Student: The target is triose-phosphate isomerase from Streptomycetaceae.

Target sequence: MSFHLHLRAVPSAEVRPDSAWIEPFMRESWDNHAAEYDAGIADSIEKDFAQINQLYTGAPDGPADPGNPSGLPIFGGTSVPREDGPPFVLLSAEQVADAAAFLSVTTFDSRWEASGAAISAHWGGEPAFVREIFLGHHEDLVAFYRAAADSGKAVLKAFWY

Starting minibinder sequence: MMEELKKALEEFNEETFEVLVKFFREELGFSEEEAEEHASIIVEYLEEGFDVKVVYYALKYFYKNPDKSFETVLKNLEALGRNRRR

The predicted pose of the binder on its target:
């Protein structure tokens, strides 16, 4: 039951940028998450997403520059307010392609050399174990965004329990 | 085996225990009794709501580092698998 980021790919023509549409759409995805993960149309990251953003941008809440594509995988996009939690976030198909392109040229080893000590200190586990966790999250995100971009889809993000 | 394990953890159903026993016995060389004890502990973590991805990566780490003790793997799981927002 941890606070998590849930990602779902969606055809651009189907998305409506209002919380009344987005909430049941994202809830349905979460209710079926194992099947959607297997199909490559959803991904989720519990509690670690701020540190994954740190891996990509240099800071847990980065990037400072909204034009920097390194921020697109986790926090970047257009906010859609919710009454009862953090806003939903929408990436257009173009932003999804930019996120996938960024991830495709990202060298995990270089990013881990830069941020891994801080991430490991935050967690308190063995650095090699923490690295395995974050490599897994990275590989899952690469696969998710590549599939979404290849299909020309938008992506919706929910930050919730 | 690792693919089968990943799916069993994600789906978390009545077959998950037997897949974990098979993993500990066949991939890590534990006796049937030890494999059942270890599998039982992992099922308890899943029932308590530990992050399935972290559980999977802990077992993958153990598979890649079989000289580690199961107790060490559990310590890493406890450090990373609990909700950090507290």

None of these binders has been made or tested, so all structures and binding effects are predictions.

The first step is R to N at position 84, in binder helix 5. The arginine rests against target W123 and hydrogen-bonds to its backbone. Does this make a better binder?

Tutor: No, it's predicted to be no different. The asparagine lies against target K47 instead, so the arginine's contacts seem replaceable. The starting design remains the template, the best design so far, on which each step is built.

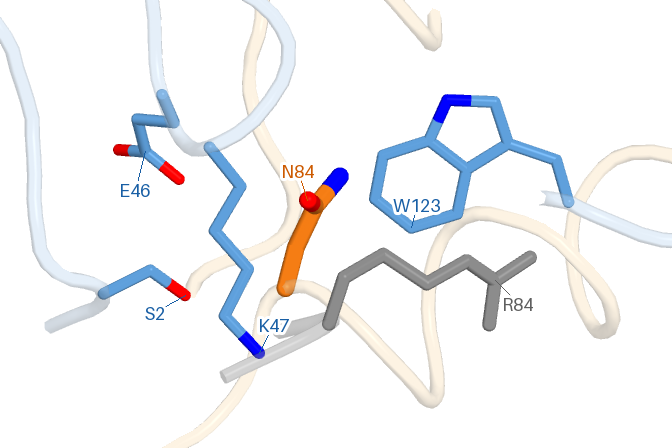
R to N at position 84 near target S2, E46, K47 and W123, with the old side chain gray, the new one orange and target residues blue. The close-ups each come from a single predicted structure, whose polar contacts are dashed; the discussion ignores those that don't recur across predictions.

Student: Next come N to Q at position 76 and L to I at position 80, in helix 5. Binder N76 hydrogen-bonds to the side chain and backbone of target E126 and touches F129, while binder L80 sits against target W123, F129 and V130. Would the pair hurt binding?

Tutor: No, the prediction shows no real effect. The glutamine keeps the backbone bond and the F129 contact, while the isoleucine retains only F129. Binder N83 picks up target W123, which may partly compensate.

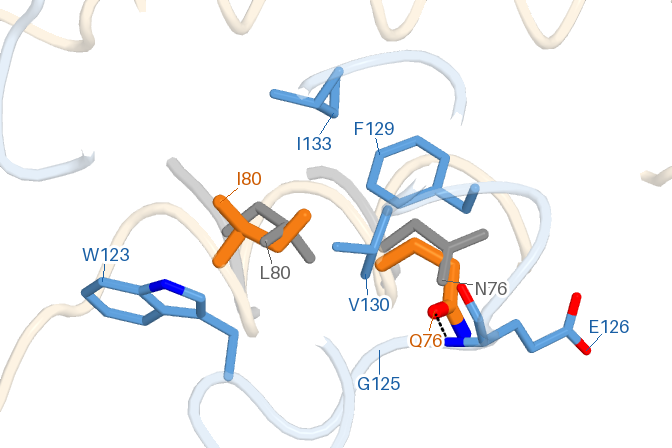
N to Q at position 76 and L to I at position 80, near target W123, E126, F129 and V130.

Student: With R to V at position 85, where helix 5 just grazes target Y161, is the binder stronger or weaker?

Tutor: Neither, it's modelled about on par with the template. The valine makes no lasting contact, and the arginine probably contributes little. Nearby, binder N83 gains a hydrogen bond to target S2, and binder R84 stops leaning on target W123.

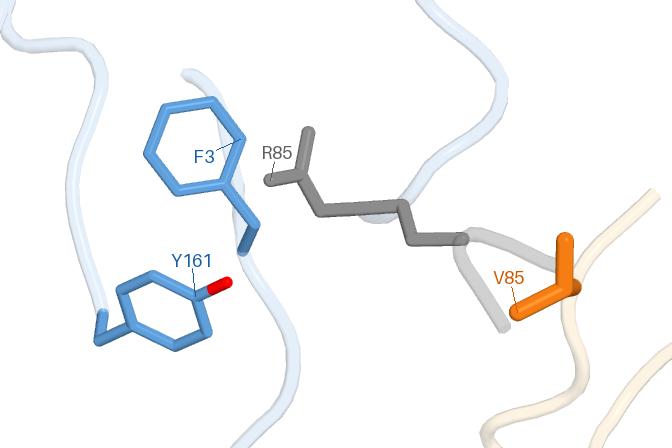
R to V at position 85, with target F3 and Y161.

Student: Assume L to P at position 28, a helix 2 site with no regular target contact. Is binding predicted to drop?

Tutor: No, it's predicted to stay level, though binder R82 loses a backbone hydrogen bond to target K47. The proline is also away from the target. Proline usually strains helices, so this is no assurance about folding stability.

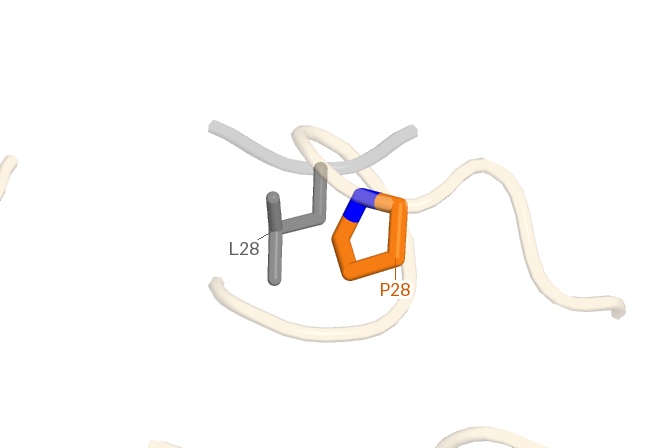
L to P at position 28, with no target residue close enough to show.

Student: Binder L77, in helix 5, brushes target F129. Would L to I at position 77 be worth keeping?

Tutor: Not especially; computed binding barely changes. The isoleucine loses that faint contact, while binder Y61 settles against target E126. The leucine's touch is probably too light to matter.

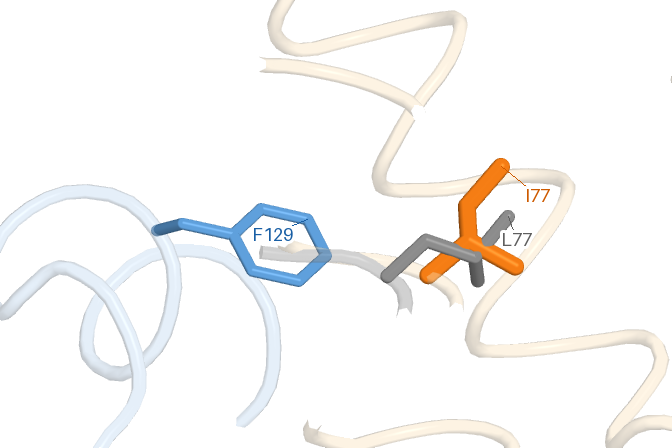
L to I at position 77, with target F129.

Student: Back at the arginine that holds target W123, does R to Y at position 84 give a stronger binder than the template?

Tutor: No, an equivalent one in the predictions. The tyrosine lies against target K47 and hydrogen-bonds to D48, apparently an even trade.

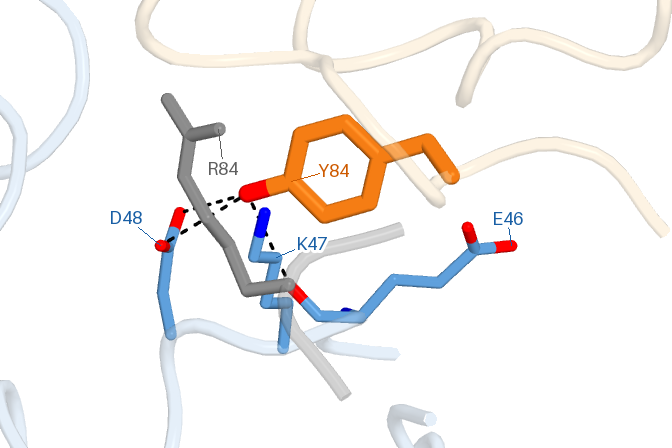
R to Y at position 84, with target E46, K47 and D48.

Student: Binder K60, in helix 4, only skims target E132. Does K to P at position 60 make a better binder?

Tutor: No, it's predicted to be worse, and the variant can't be placed reliably on the target. Proline lacks the backbone NH that a helix needs, so it probably distorts helix 4, which presents binder K53, Y57, Y61 and K64 to the target.

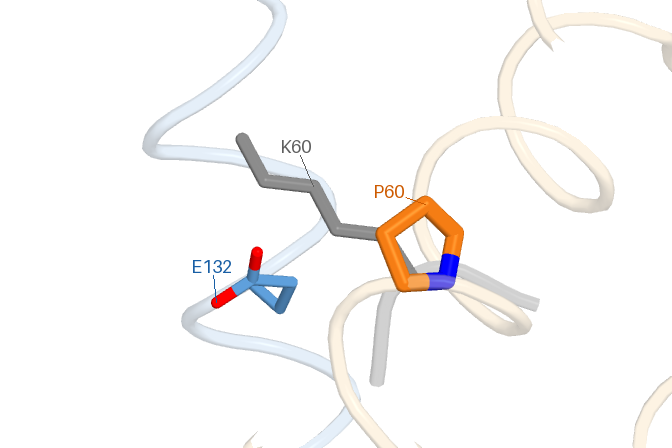
K to P at position 60, with target E132.

Student: Would R to G at position 84, removing the side chain that meets target W123, hurt how the binder sticks?

Tutor: No, no real effect is expected. The glycine only grazes target E46 and K47, and binder K7 gains a salt bridge to target D38. This site seems to need no side chain at all.

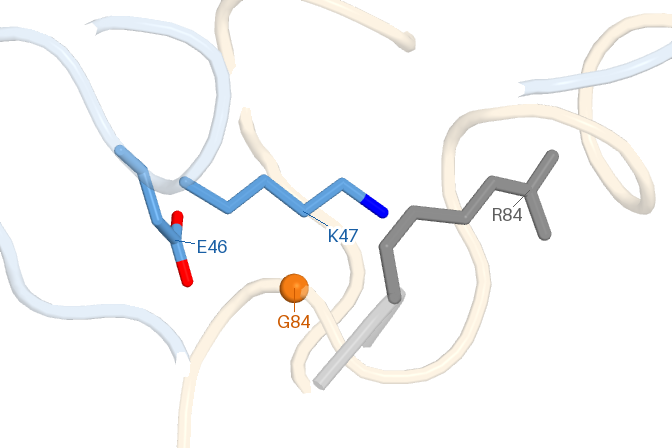
R to G at position 84, with target E46 and K47.

Student: And R to P at position 84, again replacing that partner of target W123: stronger or weaker?

Tutor: Neither, it's predicted to match the template. The proline rests on target S2. So near the binder's end, it presumably has little helix to disrupt.

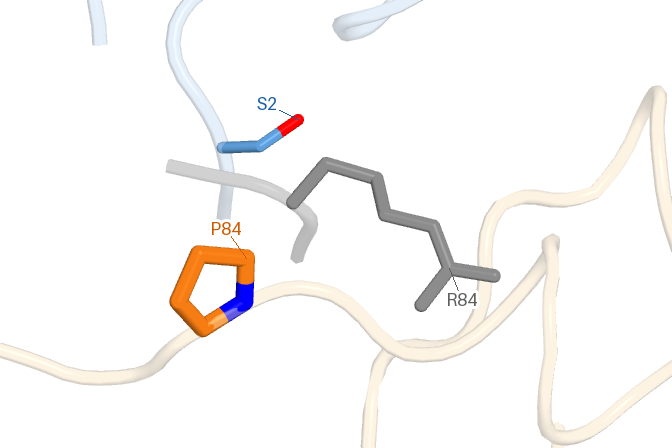
R to P at position 84, with target S2.

Student: Suppose we introduce E to H at position 10, in helix 1, where the glutamate lightly touches target A34. Is binding predicted to drop?

Tutor: No, it's predicted to rise, and this becomes the template. The histidine lies against target Y37. A ring plausibly suits that aromatic neighbor, and removing a negative charge may help near target D38. Helix 5 contacts also shift, with binder N83 engaging target K47 and W123 and binder L80 leaving target V130, so the cause may not be purely local.

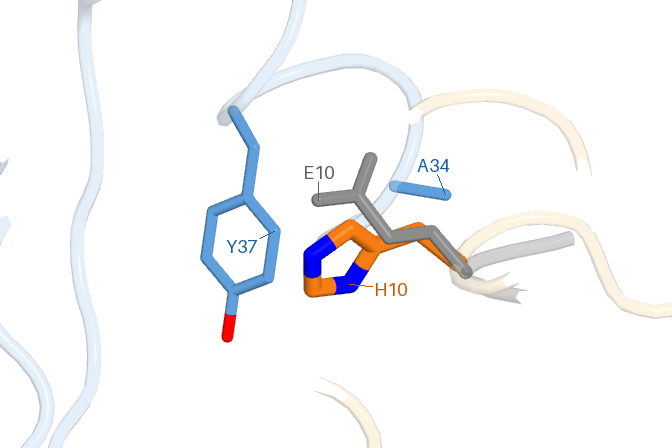
E to H at position 10, with target A34 and Y37.

Student: Now K to R at position 7 comes with Y to F at position 57. Binder K7, in helix 1, forms a salt bridge with target D38. Binder Y57, in helix 4, covers target I133 and G136, and hydrogen-bonds to D140 and the G136 backbone. Would these be worth keeping?

Tutor: Yes, predicted binding improves greatly, and both enter the template. The arginine keeps the bridge to D38. The phenylalanine gives up the hydrogen bonds but contacts target H137 as well as I133 and G136.

A ring without a hydroxyl may seat better over the small glycine, and arginine may grip a carboxylate better than lysine does. Since they arrive together, neither substitution can take the credit alone.

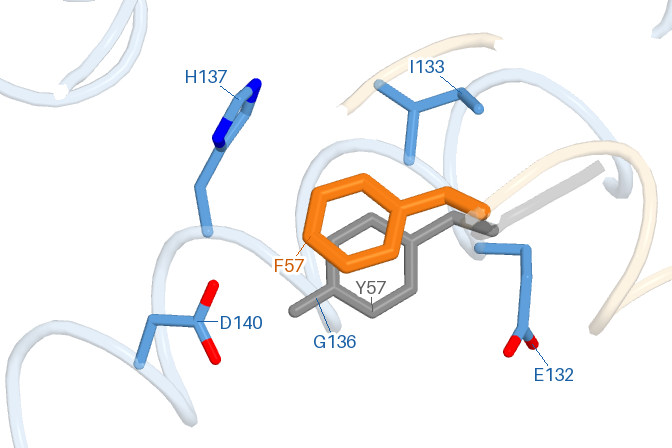
Y to F at position 57, with target I133, G136, H137 and D140.

Student: Binder D51, in a loop, touches target E46 and sits near the like charges of E46 and D48. Is the variant with D to R at position 51 stronger than the template?

Tutor: No, it's computed to be equivalent, so the aspartate stays. The arginine forms a salt bridge with target D48, hydrogen-bonds to the E46 backbone and lies along E46 and K47. However, binder N83 loses its hold on target W123, and binder R84 its bond to target E46, which may cancel the gain.

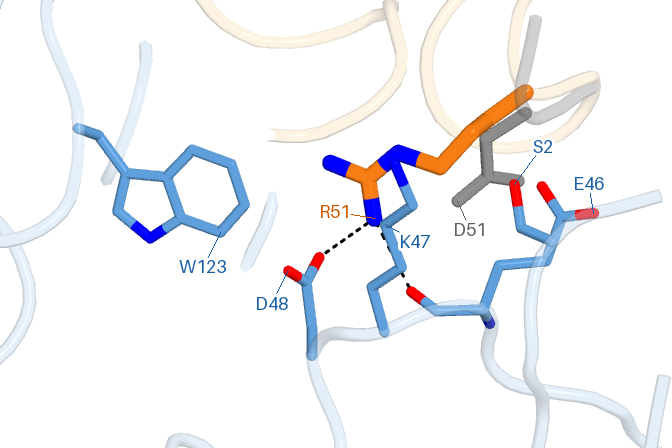
D to R at position 51, with target E46, K47, D48 and W123.

Student: Binder K64, in helix 4, lies along target E132 and pairs with its charge. Does K to R at position 64 make a better binder?

Tutor: No, a worse one by prediction. The arginine keeps the salt bridge without the close packing, and binder R84 loses contacts with target K47 and W123. Lysine's slimmer shape may fit better here.

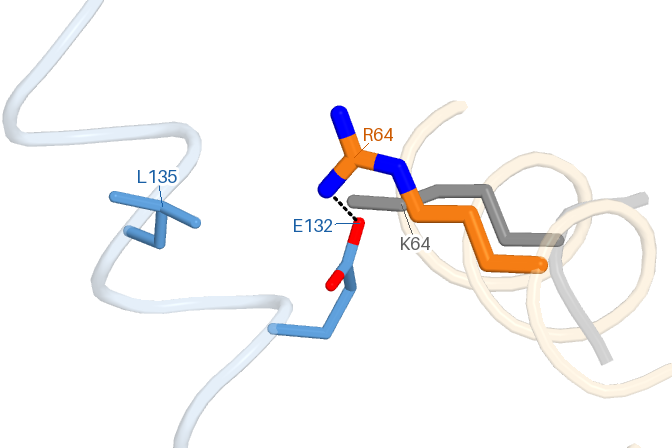
K to R at position 64, with target E132 and L135.

Student: Take H to D at position 10 with N to L at position 76. The histidine touches target A34 and Y37; the asparagine touches target E126 and F129 and bonds to the E126 backbone. Would these hurt?

Tutor: Yes, they're predicted to hurt badly, leaving no dependable bound arrangement to inspect. Aspartate puts a negative charge back near target D38, and leucine's side chain can't donate a hydrogen bond. Either or both could be responsible.

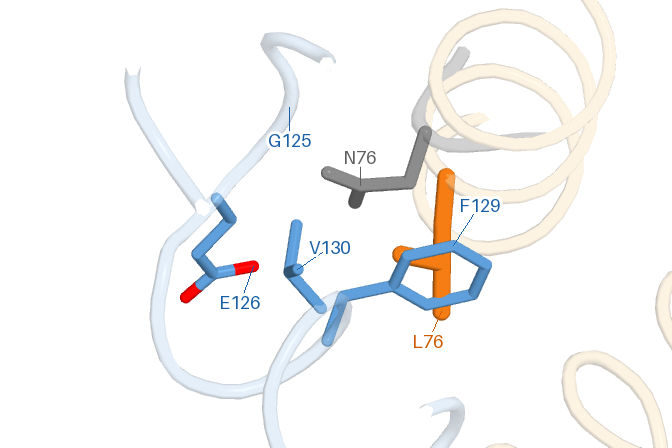
N to L at position 76, with target G125, E126, F129 and V130.

Student: What about H to Q at position 10, replacing the ring on target A34 and Y37, with L to M at position 77, at the edge of target F129? Stronger or weaker?

Tutor: Weaker, as modelled. The glutamine keeps Y37 but not A34, and the methionine still only brushes F129. Binder V54 also leaves target I133, and binder R84 loses hydrogen bonds to target E46 and K47. Losing the ring is a plausible cause, but this step doesn't isolate it.

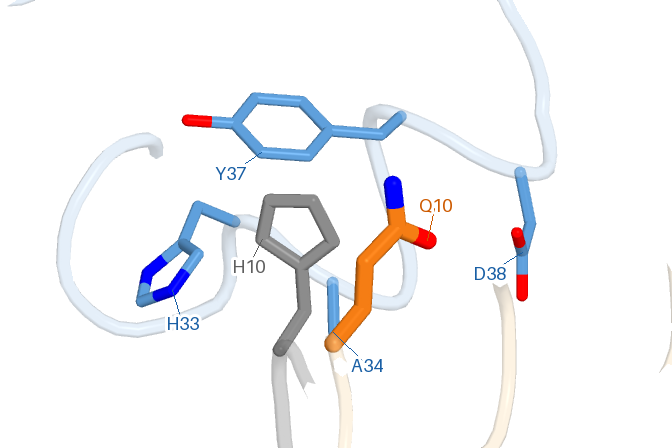
H to Q at position 10, with target H33, A34, Y37 and D38.

Student: Assume K to R at position 6, where helix 1 makes a salt bridge with target D140. Is binding predicted to drop?

Tutor: No, it's predicted to rise, and the substitution joins the template. The arginine makes the same bridge, so the contacts don't explain the gain. Its longer reach and broader charged group may meet the aspartate more comfortably.

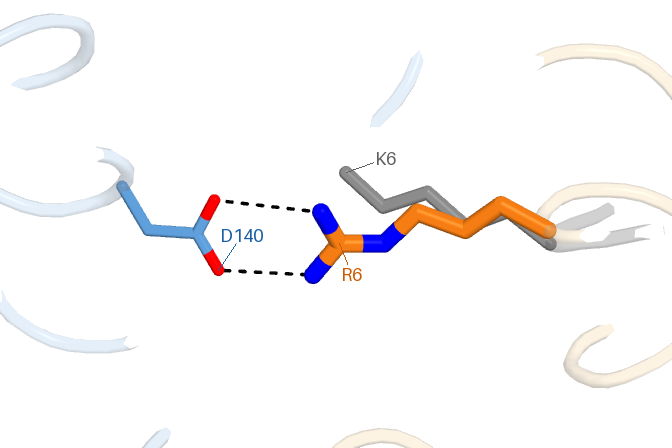
K to R at position 6, with target D140.

Student: Binder R7 pairs with target D38, and binder N76 bonds to the backbone of target E126 beside F129. Would R to N at position 7 with N to R at position 76 be worth keeping?

Tutor: No, predicted binding declines sharply, and the binder's placement becomes uncertain. A short, neutral asparagine can't replace the salt bridge, and arginine may be too bulky beside target F129. Their effects can't be separated here.

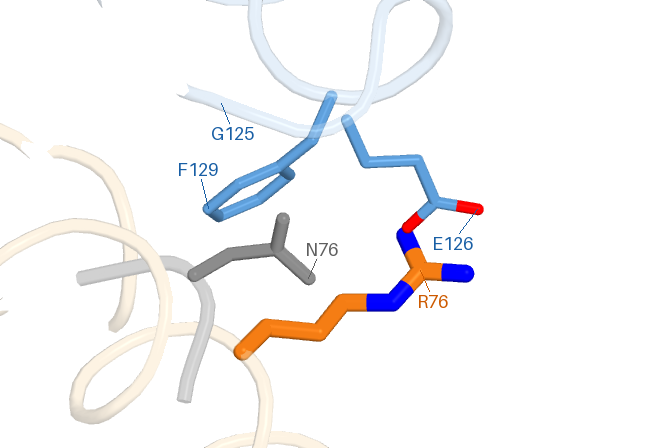
N to R at position 76, with target G125, E126 and F129.

Student: In helix 4, consider V to H at position 54 with Y to W at position 61. The valine touches target I133, and the tyrosine lies across target A128, F129 and E132. Is this variant stronger than the template?

Tutor: Yes, it's predicted to be stronger, and both are kept. The histidine trades I133 for a hydrogen bond to target D48, while the tryptophan rests on F129 and E132. The new bond, the broader ring or both may help, even though binder D51 now sits close to the like charge of target D48.

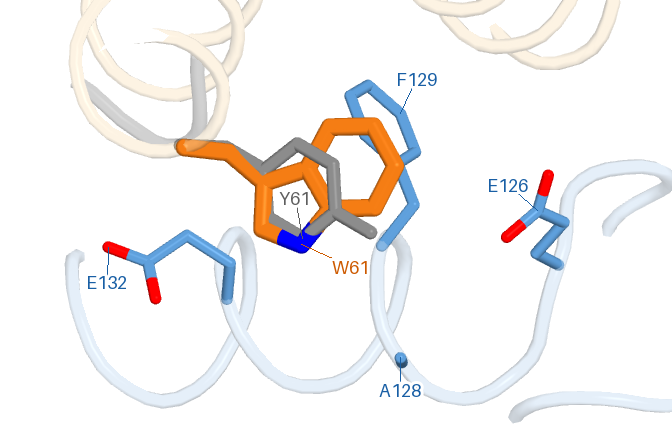
Y to W at position 61, with target E126, A128, F129 and E132.

Student: Which design is best overall?

Tutor: That one, which is predicted to bind far better than the start, with a confidently modelled interface. Its new residues are R6, R7, H10, H54, F57 and W61.

Final sequence: MMEELRRALHEFNEETFEVLVKFFREELGFSEEEAEEHASIIVEYLEEGFDVKHVYFALKWFYKNPDKSFETVLKNLEALGRNRRR

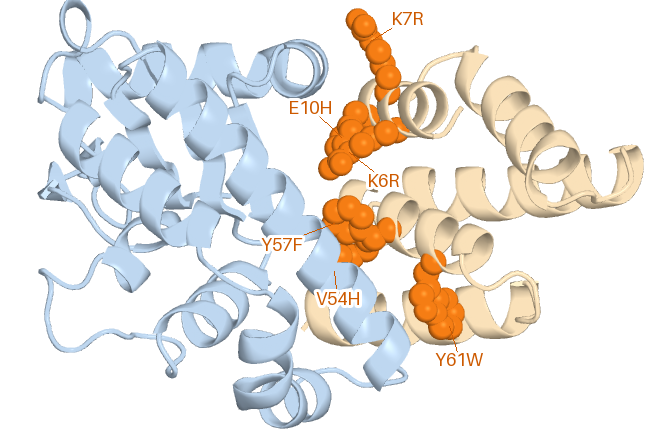
The final complex, with the target pale blue, the binder pale orange and side chains that differ from the start as orange spheres.

Student: So what does this target want from a binder?

Tutor: The predictions favor a nonpolar center ringed by positive charges. Binder F57, A58, W61 and L80 cover the target patch around W123, F129, I133 and G136. Around it, binder R6 pairs with target D140, R7 with D38, K53 with D43 and D140, K60 with E139, K64 with E132, and K68 with E126. Charge alone doesn't settle the choice: arginine is preferred at position 6, but lysine at 64.

They also favor histidine at position 10 against target Y37, and designs with hydrogen-bond donors at 54 and 76, facing target D48 and the E126 backbone. Substitutions at binder positions 51, 84 and 85 bring no computed gain. The predictions argue against proline within helix 4 and, less certainly because the substitutions come in pairs, against giving up binder H10 or R7 or replacing the amide at 76 with leucine or arginine.